How can a small helical protein grip a surface where greasy side chains lie among polar and charged ones? The site on this target, an N-acetyltransferase domain-containing protein from an unclassified Pedobacter, offers phenylalanines on a helix and a strand, bordered by loops of mixed chemistry. All structures and outcomes here come from computation, not experiment.

Target sequence: MYIIRRATIDDVEAIRNIAEKAWLTGHFNSRERQHALLTLEQVYSAEEIKVLLQGKVQCFLLIEDTLQPVGFISWSVEPLAFFIHQTYCLPSTQGKGYVSLLINEVLRIAAQEGKKIVDLKISSTQVNFKYYFNLGFELVTDGIIKRSDKSPAEFLFRRHLP

Starting binder: MSRRRRRRLRRRAEEYLQRMREALERRDFDRFQAILADPELHDVFDEVMRSPEDRSYYDQFRALIRQFARELKAQ

In silico complex, binder last:
């Protein structure tokens, strides 16, 4: 049994803990794990998440399973678009479809707010193309991004809204 | 861009396009995805995207990626 709800300042530690556990179990090679951990410490410390929530810089949803936070999604709002920044669920929830439930809820909110598109970026080492295609996203071909020689390429996925 | 550098770019693009076509013909979607993740392909893609003279290569890459998406979803 699950529920999806908006995060509040009281959820900062849960969000940080989910992000940490999920990032360590991804499809990262050892270099990418090291980079991801450094990024996590720089961007998703408890203080950084607090700033994102308090400043309304990003919106967060939590998914709870049996009253326990087990996943979250974050996005920023632009005039005609949402940009999904992070989507993570604990490895113990694999196979429950919680990532798709979170993404679909963001899509629903974006449509309600009159947005035209929802974008997200996925590392080339983590991407499951079929998964995102089945959620109605397309690969933006001019959005294949090489960040640096030390980072993997990222793919930009876009969902158009009616 | 020099004519020699453009010739090298074209050869690299043709090699990637051929490998991508072969992967789709064999329905080897794991191989197609591995080609998309190749850092060298991204350099080629960026260069053909910026050059009007090489636009046909860019369009061919896009067509193959759209075909990959259609066929992968149908699986």
């Amino acid at each position: 049994m699950y529920i999806i709800r908006r995060a509040t300042i009281d959820d900062v530690e849960a969000i940080r803990n989910i992000a940490e556990k999920a990032w360590l179990t991804g499809h990262f090679n050892s270099r990418e794990r090291q980079h991801a951990l450094l990024t996590l410490e720089q961007v998703y410390s408890a203080e950084e998440i607090k700033v994102l929530l308090q400043g309304k810089v990003q919106c967060f949803l939590l998914i709870e399973d049996t009253l326990q936070p087990v996943g979250f999604i974050s996005w920023s709002v632009e005039p005609l678009a949402f940009f999904i920044h992070q989507t993570y669920c604990l490895p113990s929830t694999q196979g429950k479809g919680y990532v798709s439930l979170l993404i679909n809820e963001v899509l629903r909110i974006a449509a309600q707010e009159g947005k035209k598109i929802v974008d997200l970026k996925i590392s080339s080492t983590q991407v499951n193309f079929k998964y995102y295609f089945n959620l109605g996203f397309e690969l933006v071909t001019d959005g294949i991004i090489k960040r640096s020689d030390k980072s993997p390429a990222e793919f930009l996925f876009r969902r158009h809204l009616p | 861009m020099s004519r020699r550098r453009r010739r090298r770019l074209r050869r690299r693009a043709e090699e990637y396009l051929q490998r991508m076509r072969e992967a789709l013909e064999r329905r080897d979607f794991d191989r197609f995805q591995a080609i998309l993740a190749d850092p060298e392909l991204h350099d080629v893609f960026d260069e053909v995207m910026r050059s009007p003279e090489d636009r046909s290569y860019y369009d061919q890459f896009r067509a193959l990626i759209r075909q990959f998406a259609r066929e992968l979803k149908a699986q």

Residues numbered up to 75 are the binder's, and higher numbers are the target's. Each step alters the parent sequence, meaning the best design so far, and is compared with it.

What does Ile65→Leu do in helix 4, where isoleucine rests on the target's Leu139 and Thr141? Predicted binding is greatly improved, and the substitution enters the parent sequence. Leucine keeps both partners, but the binder shifts: Phe61 reaches Ile144 and Arg62 reaches Asp142, while Phe68 leaves Phe133. Moving the side-chain branch away from the backbone probably lets the helix settle more comfortably.

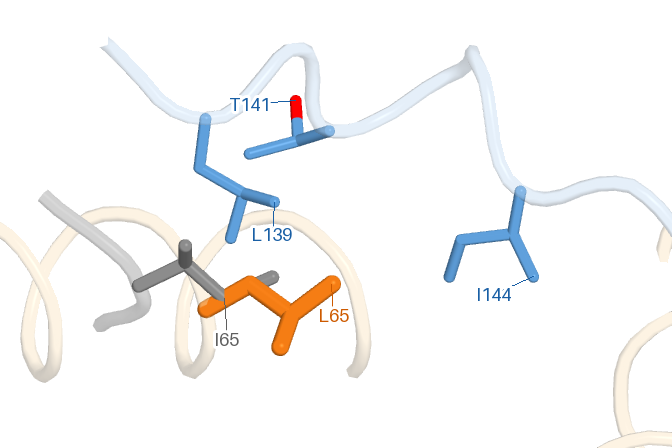
Ile65→Leu beside Leu139, Thr141 and Ile144, with the old side chain gray, the new one orange and target residues blue. Dashes in these pictures mark polar contacts in a single prediction; the discussion ignores those that don't recur across predictions.

How does Ala37→Val/Leu65→Tyr/Phe68→Ile fare? Ala37 grazes Ser124 and Thr125, Leu65 lies on Leu139 and Thr141, and Phe68 meets Phe129. Predicted binding is sharply reduced, and no reliable arrangement of the complex emerges. Tyrosine may be too large for the leucine's place, but any of the three substitutions could be responsible.

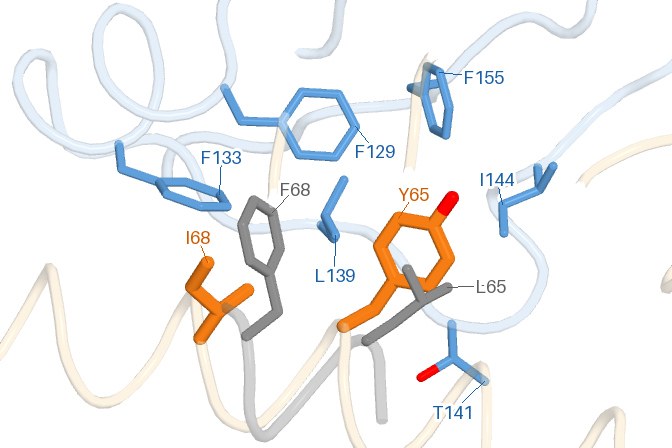
Leu65→Tyr and Phe68→Ile with Phe129, Phe133, Leu139 and Thr141.

What happens with Lys73→Val, where the lysine lies against Phe133 near the end of helix 4? The step greatly reduces predicted binding. Valine still touches the ring, but the Arg62 salt bridge to Asp142 and the Gln75 backbone hydrogen bond to Lys130 disappear. A short, branched residue that suits helices poorly may unsettle this end of the binder.

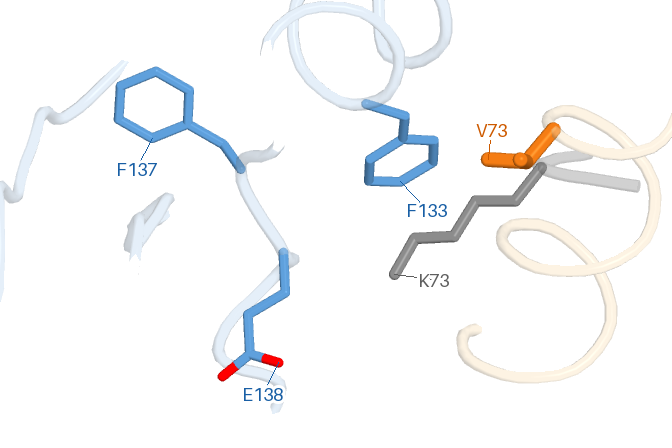
Lys73→Val near Phe133, Phe137 and Glu138.

What comes of Gln33→Asn/Phe61→Tyr? Gln33 in helix 2 leans on Phe129, and Phe61 in helix 4 on Ile144. Predicted binding is much reduced, and the binder cannot be placed with confidence. The shorter amide might fit less well beside Phe129, though this step cannot separate its effect from the tyrosine's.

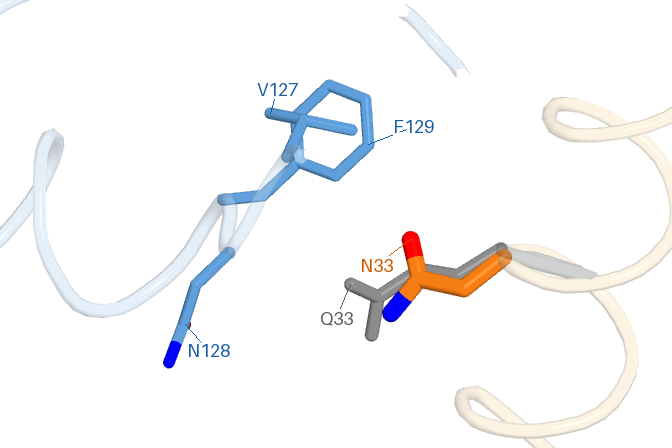
Gln33→Asn, overlaid on the parent pose, with Val127, Asn128 and Phe129.

And His42→Ile/Phe68→Met? His42 in helix 3 spans Ile144, Ala153 and Phe155, while Phe68 touches Phe129. The result is a large reduction in predicted binding. Methionine keeps Phe129, but isoleucine holds only Ala153, and new hydrogen bonds from Gln33 and Gln75 do not compensate. The lost coverage points to position 42 as the likelier cause.

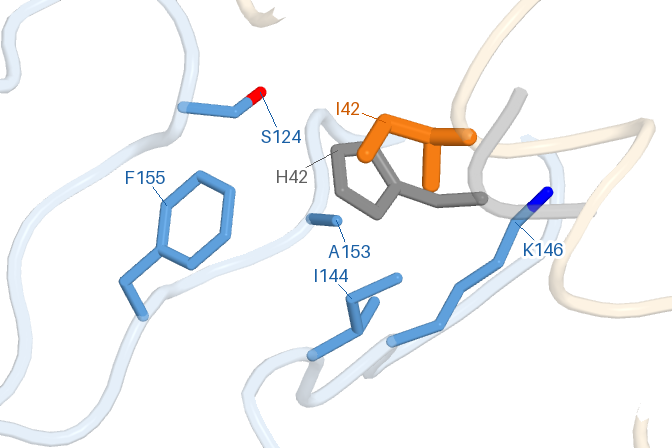
His42→Ile among Ser124, Ile144, Ala153 and Phe155.

What follows from Phe68→Tyr/Leu72→Glu, given that Phe68 contacts Phe129 and Leu72 nestles among Phe129, Lys130 and Phe133? Predicted binding is heavily reduced, with no dependable model of the complex. Although glutamate could in principle pair with Lys130, burying a charge and a hydroxyl against two aromatic rings is probably costly. Neither substitution is tested alone.

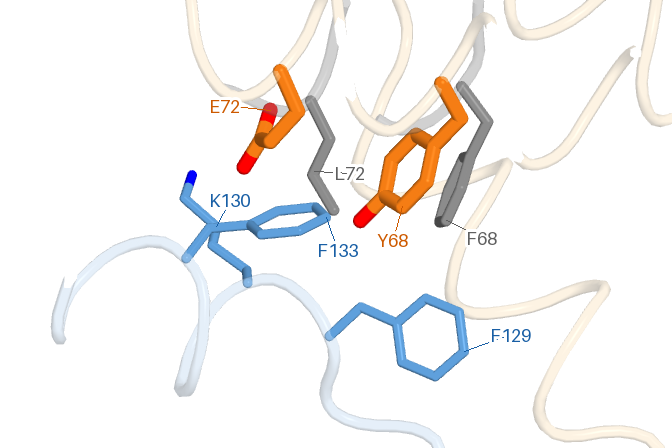
Phe68→Tyr and Leu72→Glu facing Phe129, Lys130 and Phe133.

What is the effect of Pro39→Gln/Phe61→Tyr? Pro39 in helix 3 only brushes Lys146, and Phe61 sits on Ile144. Predicted binding is improved, and both substitutions join the parent sequence. Gln39 hydrogen-bonds to Ser124 and the Ala153 backbone and lies against Pro152. Tyr61 stays on Ile144, which His42 leaves. An amide reaching polar loop atoms is a plausible explanation, though the tyrosine may contribute.

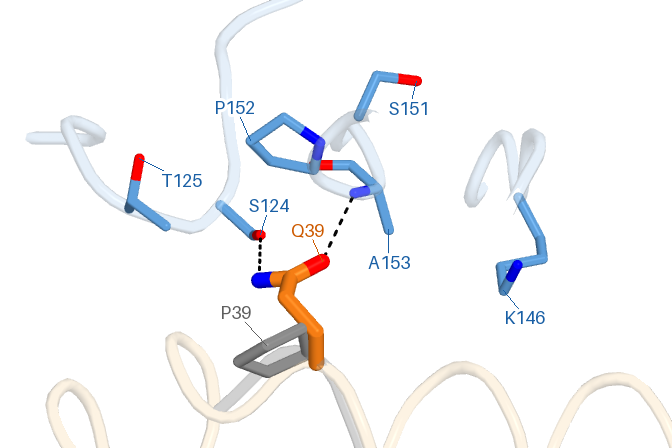
Pro39→Gln with Ser124, Lys146, Pro152 and Ala153.

How does the binder respond to Leu36→Gly/Arg55→Tyr/Arg62→Met? Leu36 in helix 2 bridges Phe129 and Phe155, Arg55 has no lasting target contact, and Arg62 in helix 4 lies along Thr141 and Asp142. Predicted binding is greatly reduced, and the binder's position becomes uncertain. Removing a hydrophobic contact and a charged one together may be more than the interface can bear.

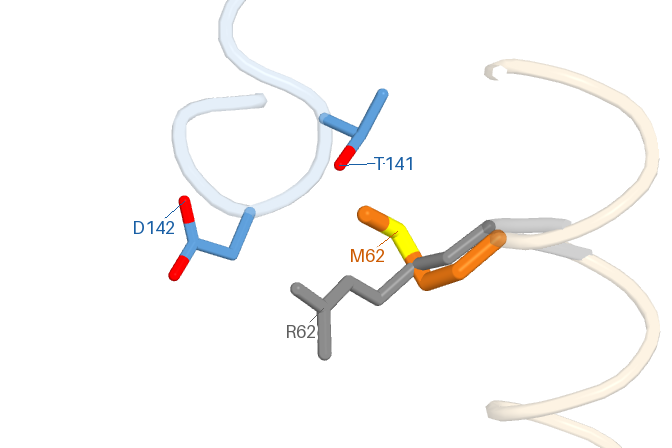
Arg62→Met, overlaid on the parent pose, with Thr141 and Asp142.

What does Arg62→Met do alone, replacing the arginine beside Thr141 and Asp142? Predicted binding is strongly reduced. Methionine retains Thr141 but not Asp142. Farther off, Ala37 leaves Thr125, and the hydrogen bonds from Gln39 to Ser124 and from Gln75 to Lys130 are lost. A positive charge beside the aspartate seems to help hold the whole binder in place.

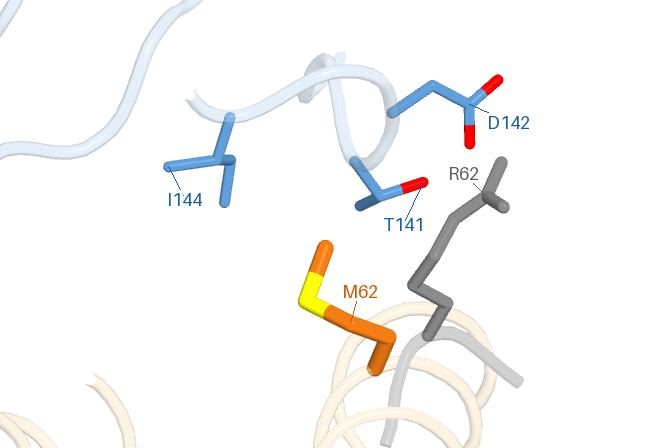
Arg62→Met next to Thr141, Asp142 and Ile144.

Where does Leu36→Gly/Met49→Lys lead? Leu36 touches Phe129 and Phe155, whereas Met49 in helix 3 has no regular partner on the target in this parent sequence. The step reduces predicted binding substantially and yields no trustworthy pose. Glycine is the likelier cause, since it offers the rings no side chain and tends to loosen helices.

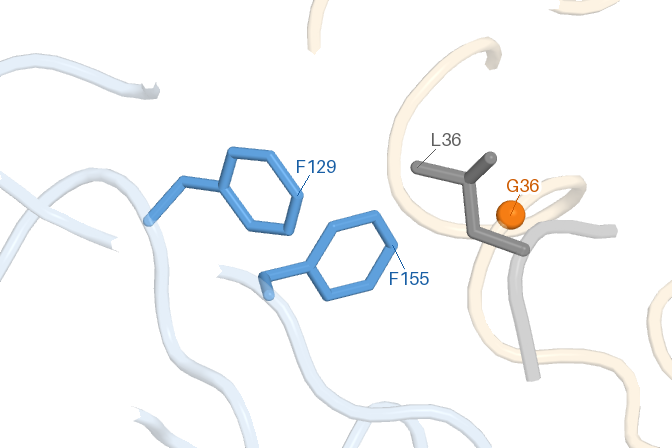
Leu36→Gly opposite Phe129 and Phe155.

What about Arg5→Glu/Met49→Lys/Phe68→Met? Arg5 in helix 1 and Met49 make no consistent target contact, and Phe68 rests on Phe129. Predicted binding is improved, so all three are carried forward. Glu5 and Lys49 stay clear of the target, while Met68 reaches both Phe129 and Phe133. Gln33 gains a hydrogen bond to the Phe129 backbone and Arg62 one to Thr141, and Gln75 trades its backbone bond to Lys130 for a side-chain one.

Flexible methionine may fit between the rings well, but the credit cannot be divided among the three. Its presence here supports the suspicion that Ile42 caused the earlier loss.

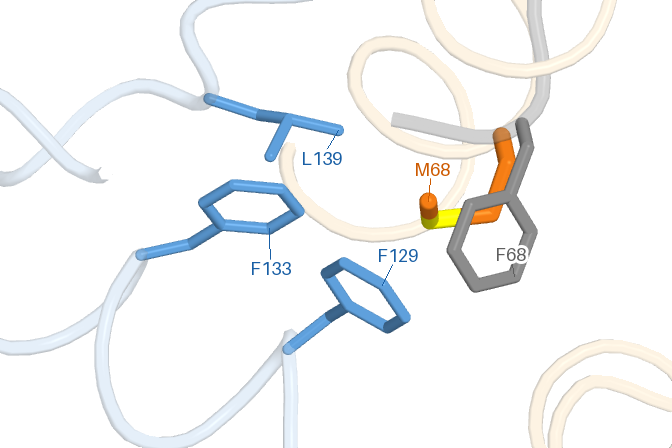
Phe68→Met with Phe129, Phe133 and Leu139.

What does Gln39→Ile bring, where glutamine touches Pro152 and hydrogen-bonds to Ser124 and the Ala153 backbone? Predicted binding is reduced. Isoleucine lies against Lys150, Ser151 and Pro152, and its neighbours find new loop contacts, but it cannot make the amide's hydrogen bonds. Those from Arg62 to Thr141 and Gln75 to Lys130 also go. This spot appears to prefer polar pairing to hydrophobic bulk.

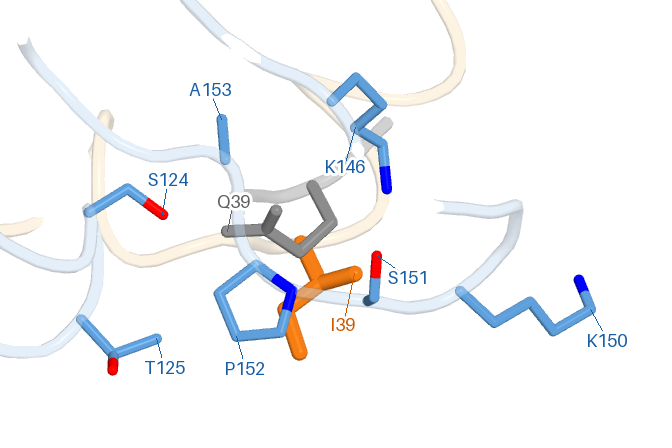
Gln39→Ile beside Ser124, Lys150, Ser151, Pro152 and Ala153.

What happens when Asp46→Tyr/Arg55→Tyr replaces two residues, in helices 3 and 4, that lack stable target contacts? The pair reduces predicted binding. Neither tyrosine finds a lasting partner, and Arg62 exchanges its hydrogen bond to Thr141 for a salt bridge with Asp142. These contacts do not clearly explain the loss.

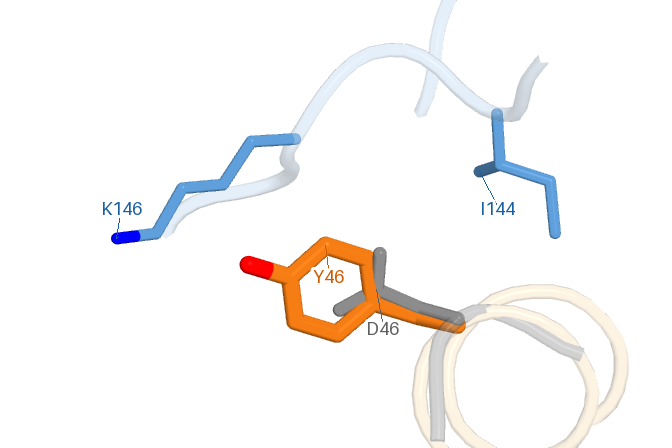
Asp46→Tyr near Ile144 and Lys146.

How does Gln33→Asn/Asp46→Tyr turn out? Gln33 lies on Phe129 and hydrogen-bonds to its backbone, while Asp46 has no steady partner. Predicted binding is greatly reduced. Asn33 bonds to the backbones of Val127 and Phe129, and Tyr46 meets Lys146 and Ser148, yet Arg62 loses Thr141 and Ala37 loses Thr125. The new contacts may draw the binder out of a better position, and either substitution could be responsible.

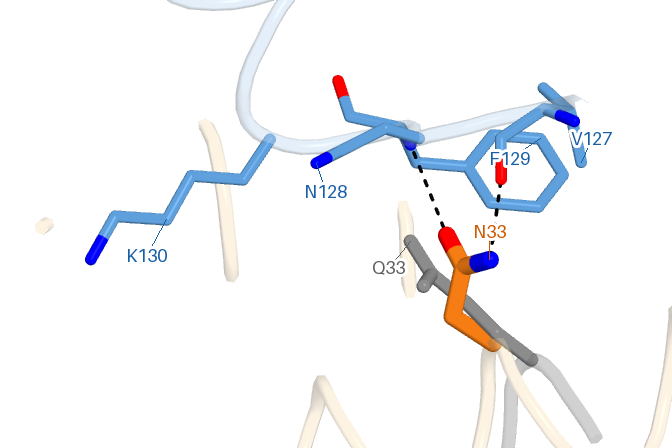
Gln33→Asn with Val127, Asn128, Phe129 and Lys130.

What results from Leu36→Gly/Asp46→Tyr, with Leu36 against Phe129 and Phe155 and Asp46 outside the regular contacts? Predicted binding is severely reduced, and no convincing complex forms in the model. The tyrosine evidently cannot make up for the missing leucine and may add a cost of its own.

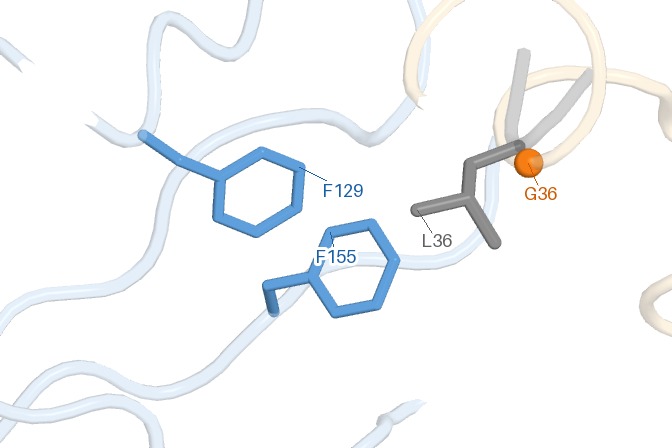
Leu36→Gly, overlaid on the parent pose, with Phe129 and Phe155.

What does His42→Ile do by itself, now that the histidine contacts Ser124, Ala153 and Phe155? It greatly reduces predicted binding. Isoleucine again keeps only Ala153, and nearby Gln39 loses Pro152 and both hydrogen bonds. The flat, partly polar ring seems to suit this junction of strand and loop, and to support Gln39, in a way a branched hydrocarbon cannot.

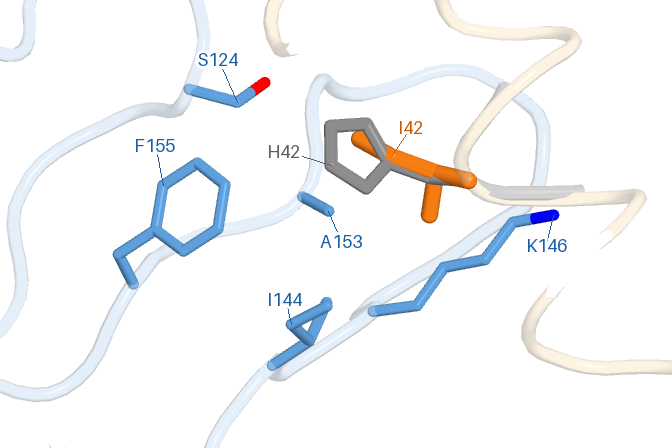
His42→Ile with Ser124, Lys146, Ala153 and Phe155.

And Leu36→Gly alone, at the contact with Phe129 and Phe155? Predicted binding is reduced, though less than in the combinations containing this substitution. Glycine leaves both rings and only skims Ser124, while the other contacts survive, so the cost probably reflects lost hydrophobic packing. The comparison also suggests that Asp46→Tyr deepens the loss when added to it.

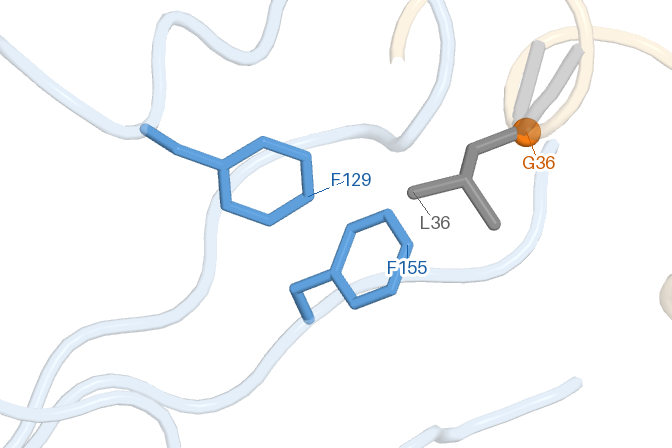
Leu36→Gly shown against Phe129 and Phe155.

What does Asp46→Tyr/Ala69→Gly change? Asp46 has no firm target contact, and Ala69 in helix 4 rests its methyl group on Phe133. Predicted binding is much reduced. Tyr46 scarcely reaches Ile144, Gly69 hardly meets Phe133, and Ala37 loses Thr125 as Arg62 loses its hydrogen bond to Thr141. Glycine may weaken both packing and helix, but Tyr46 accompanies a loss wherever it appears and may share the blame.

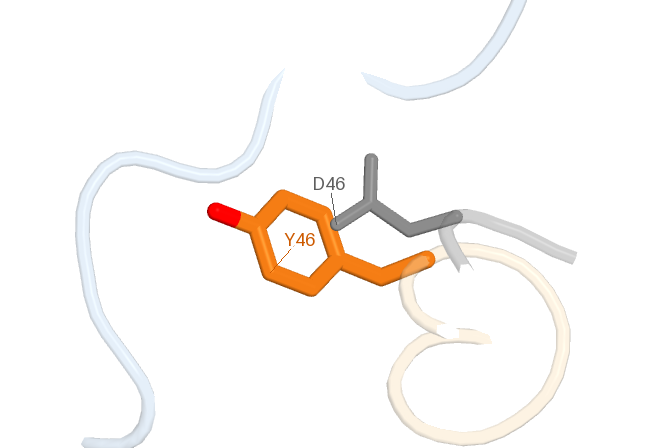
Asp46→Tyr, with no target residue close enough to be drawn.

The best design overall carries Arg5→Glu/Pro39→Gln/Met49→Lys/Phe61→Tyr/Ile65→Leu/Phe68→Met. Its interface is modelled with confidence, and its predicted binding is greatly improved over the start.

Final binder: MSRRERRRLRRRAEEYLQRMREALERRDFDRFQAILADQELHDVFDEVKRSPEDRSYYDQYRALLRQMARELKAQ

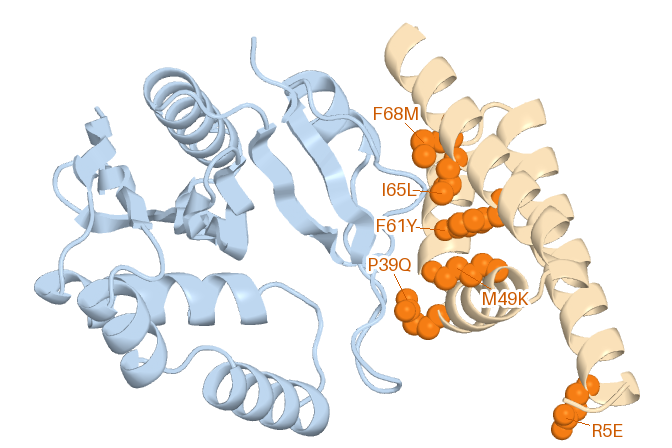
The whole final complex, with the target pale blue, the binder pale orange and side chains that differ from the start as orange spheres.

What, then, does this target want from a binder? The predictions favor hydrophobic cover for its phenylalanines: Leu36 across Phe129 and Phe155, with Met68, Ala69, Leu72 and the long chain of Lys73 around Phe133. They favor leucine over isoleucine at 65, against Leu139 and Thr141, and accept an aromatic ring at 61 on Ile144.

Along the loops, they favor side chains with polar groups: Gln39 for Ser124 and the Ala153 backbone, His42 between Ser124 and Phe155, and Arg62 beside Thr141 and Asp142. The modelled rim also includes Gln33 at the Phe129 backbone, Asp43 paired with Lys146 and Gln75 bonded to Lys130.

Single substitutions argue against glycine at 36, isoleucine at 39 or 42, methionine at 62 and valine at 73. Asparagine at 33, tyrosine at 46 or 65, glycine at 69 and glutamate at 72 also look best avoided, though that evidence comes only from combinations.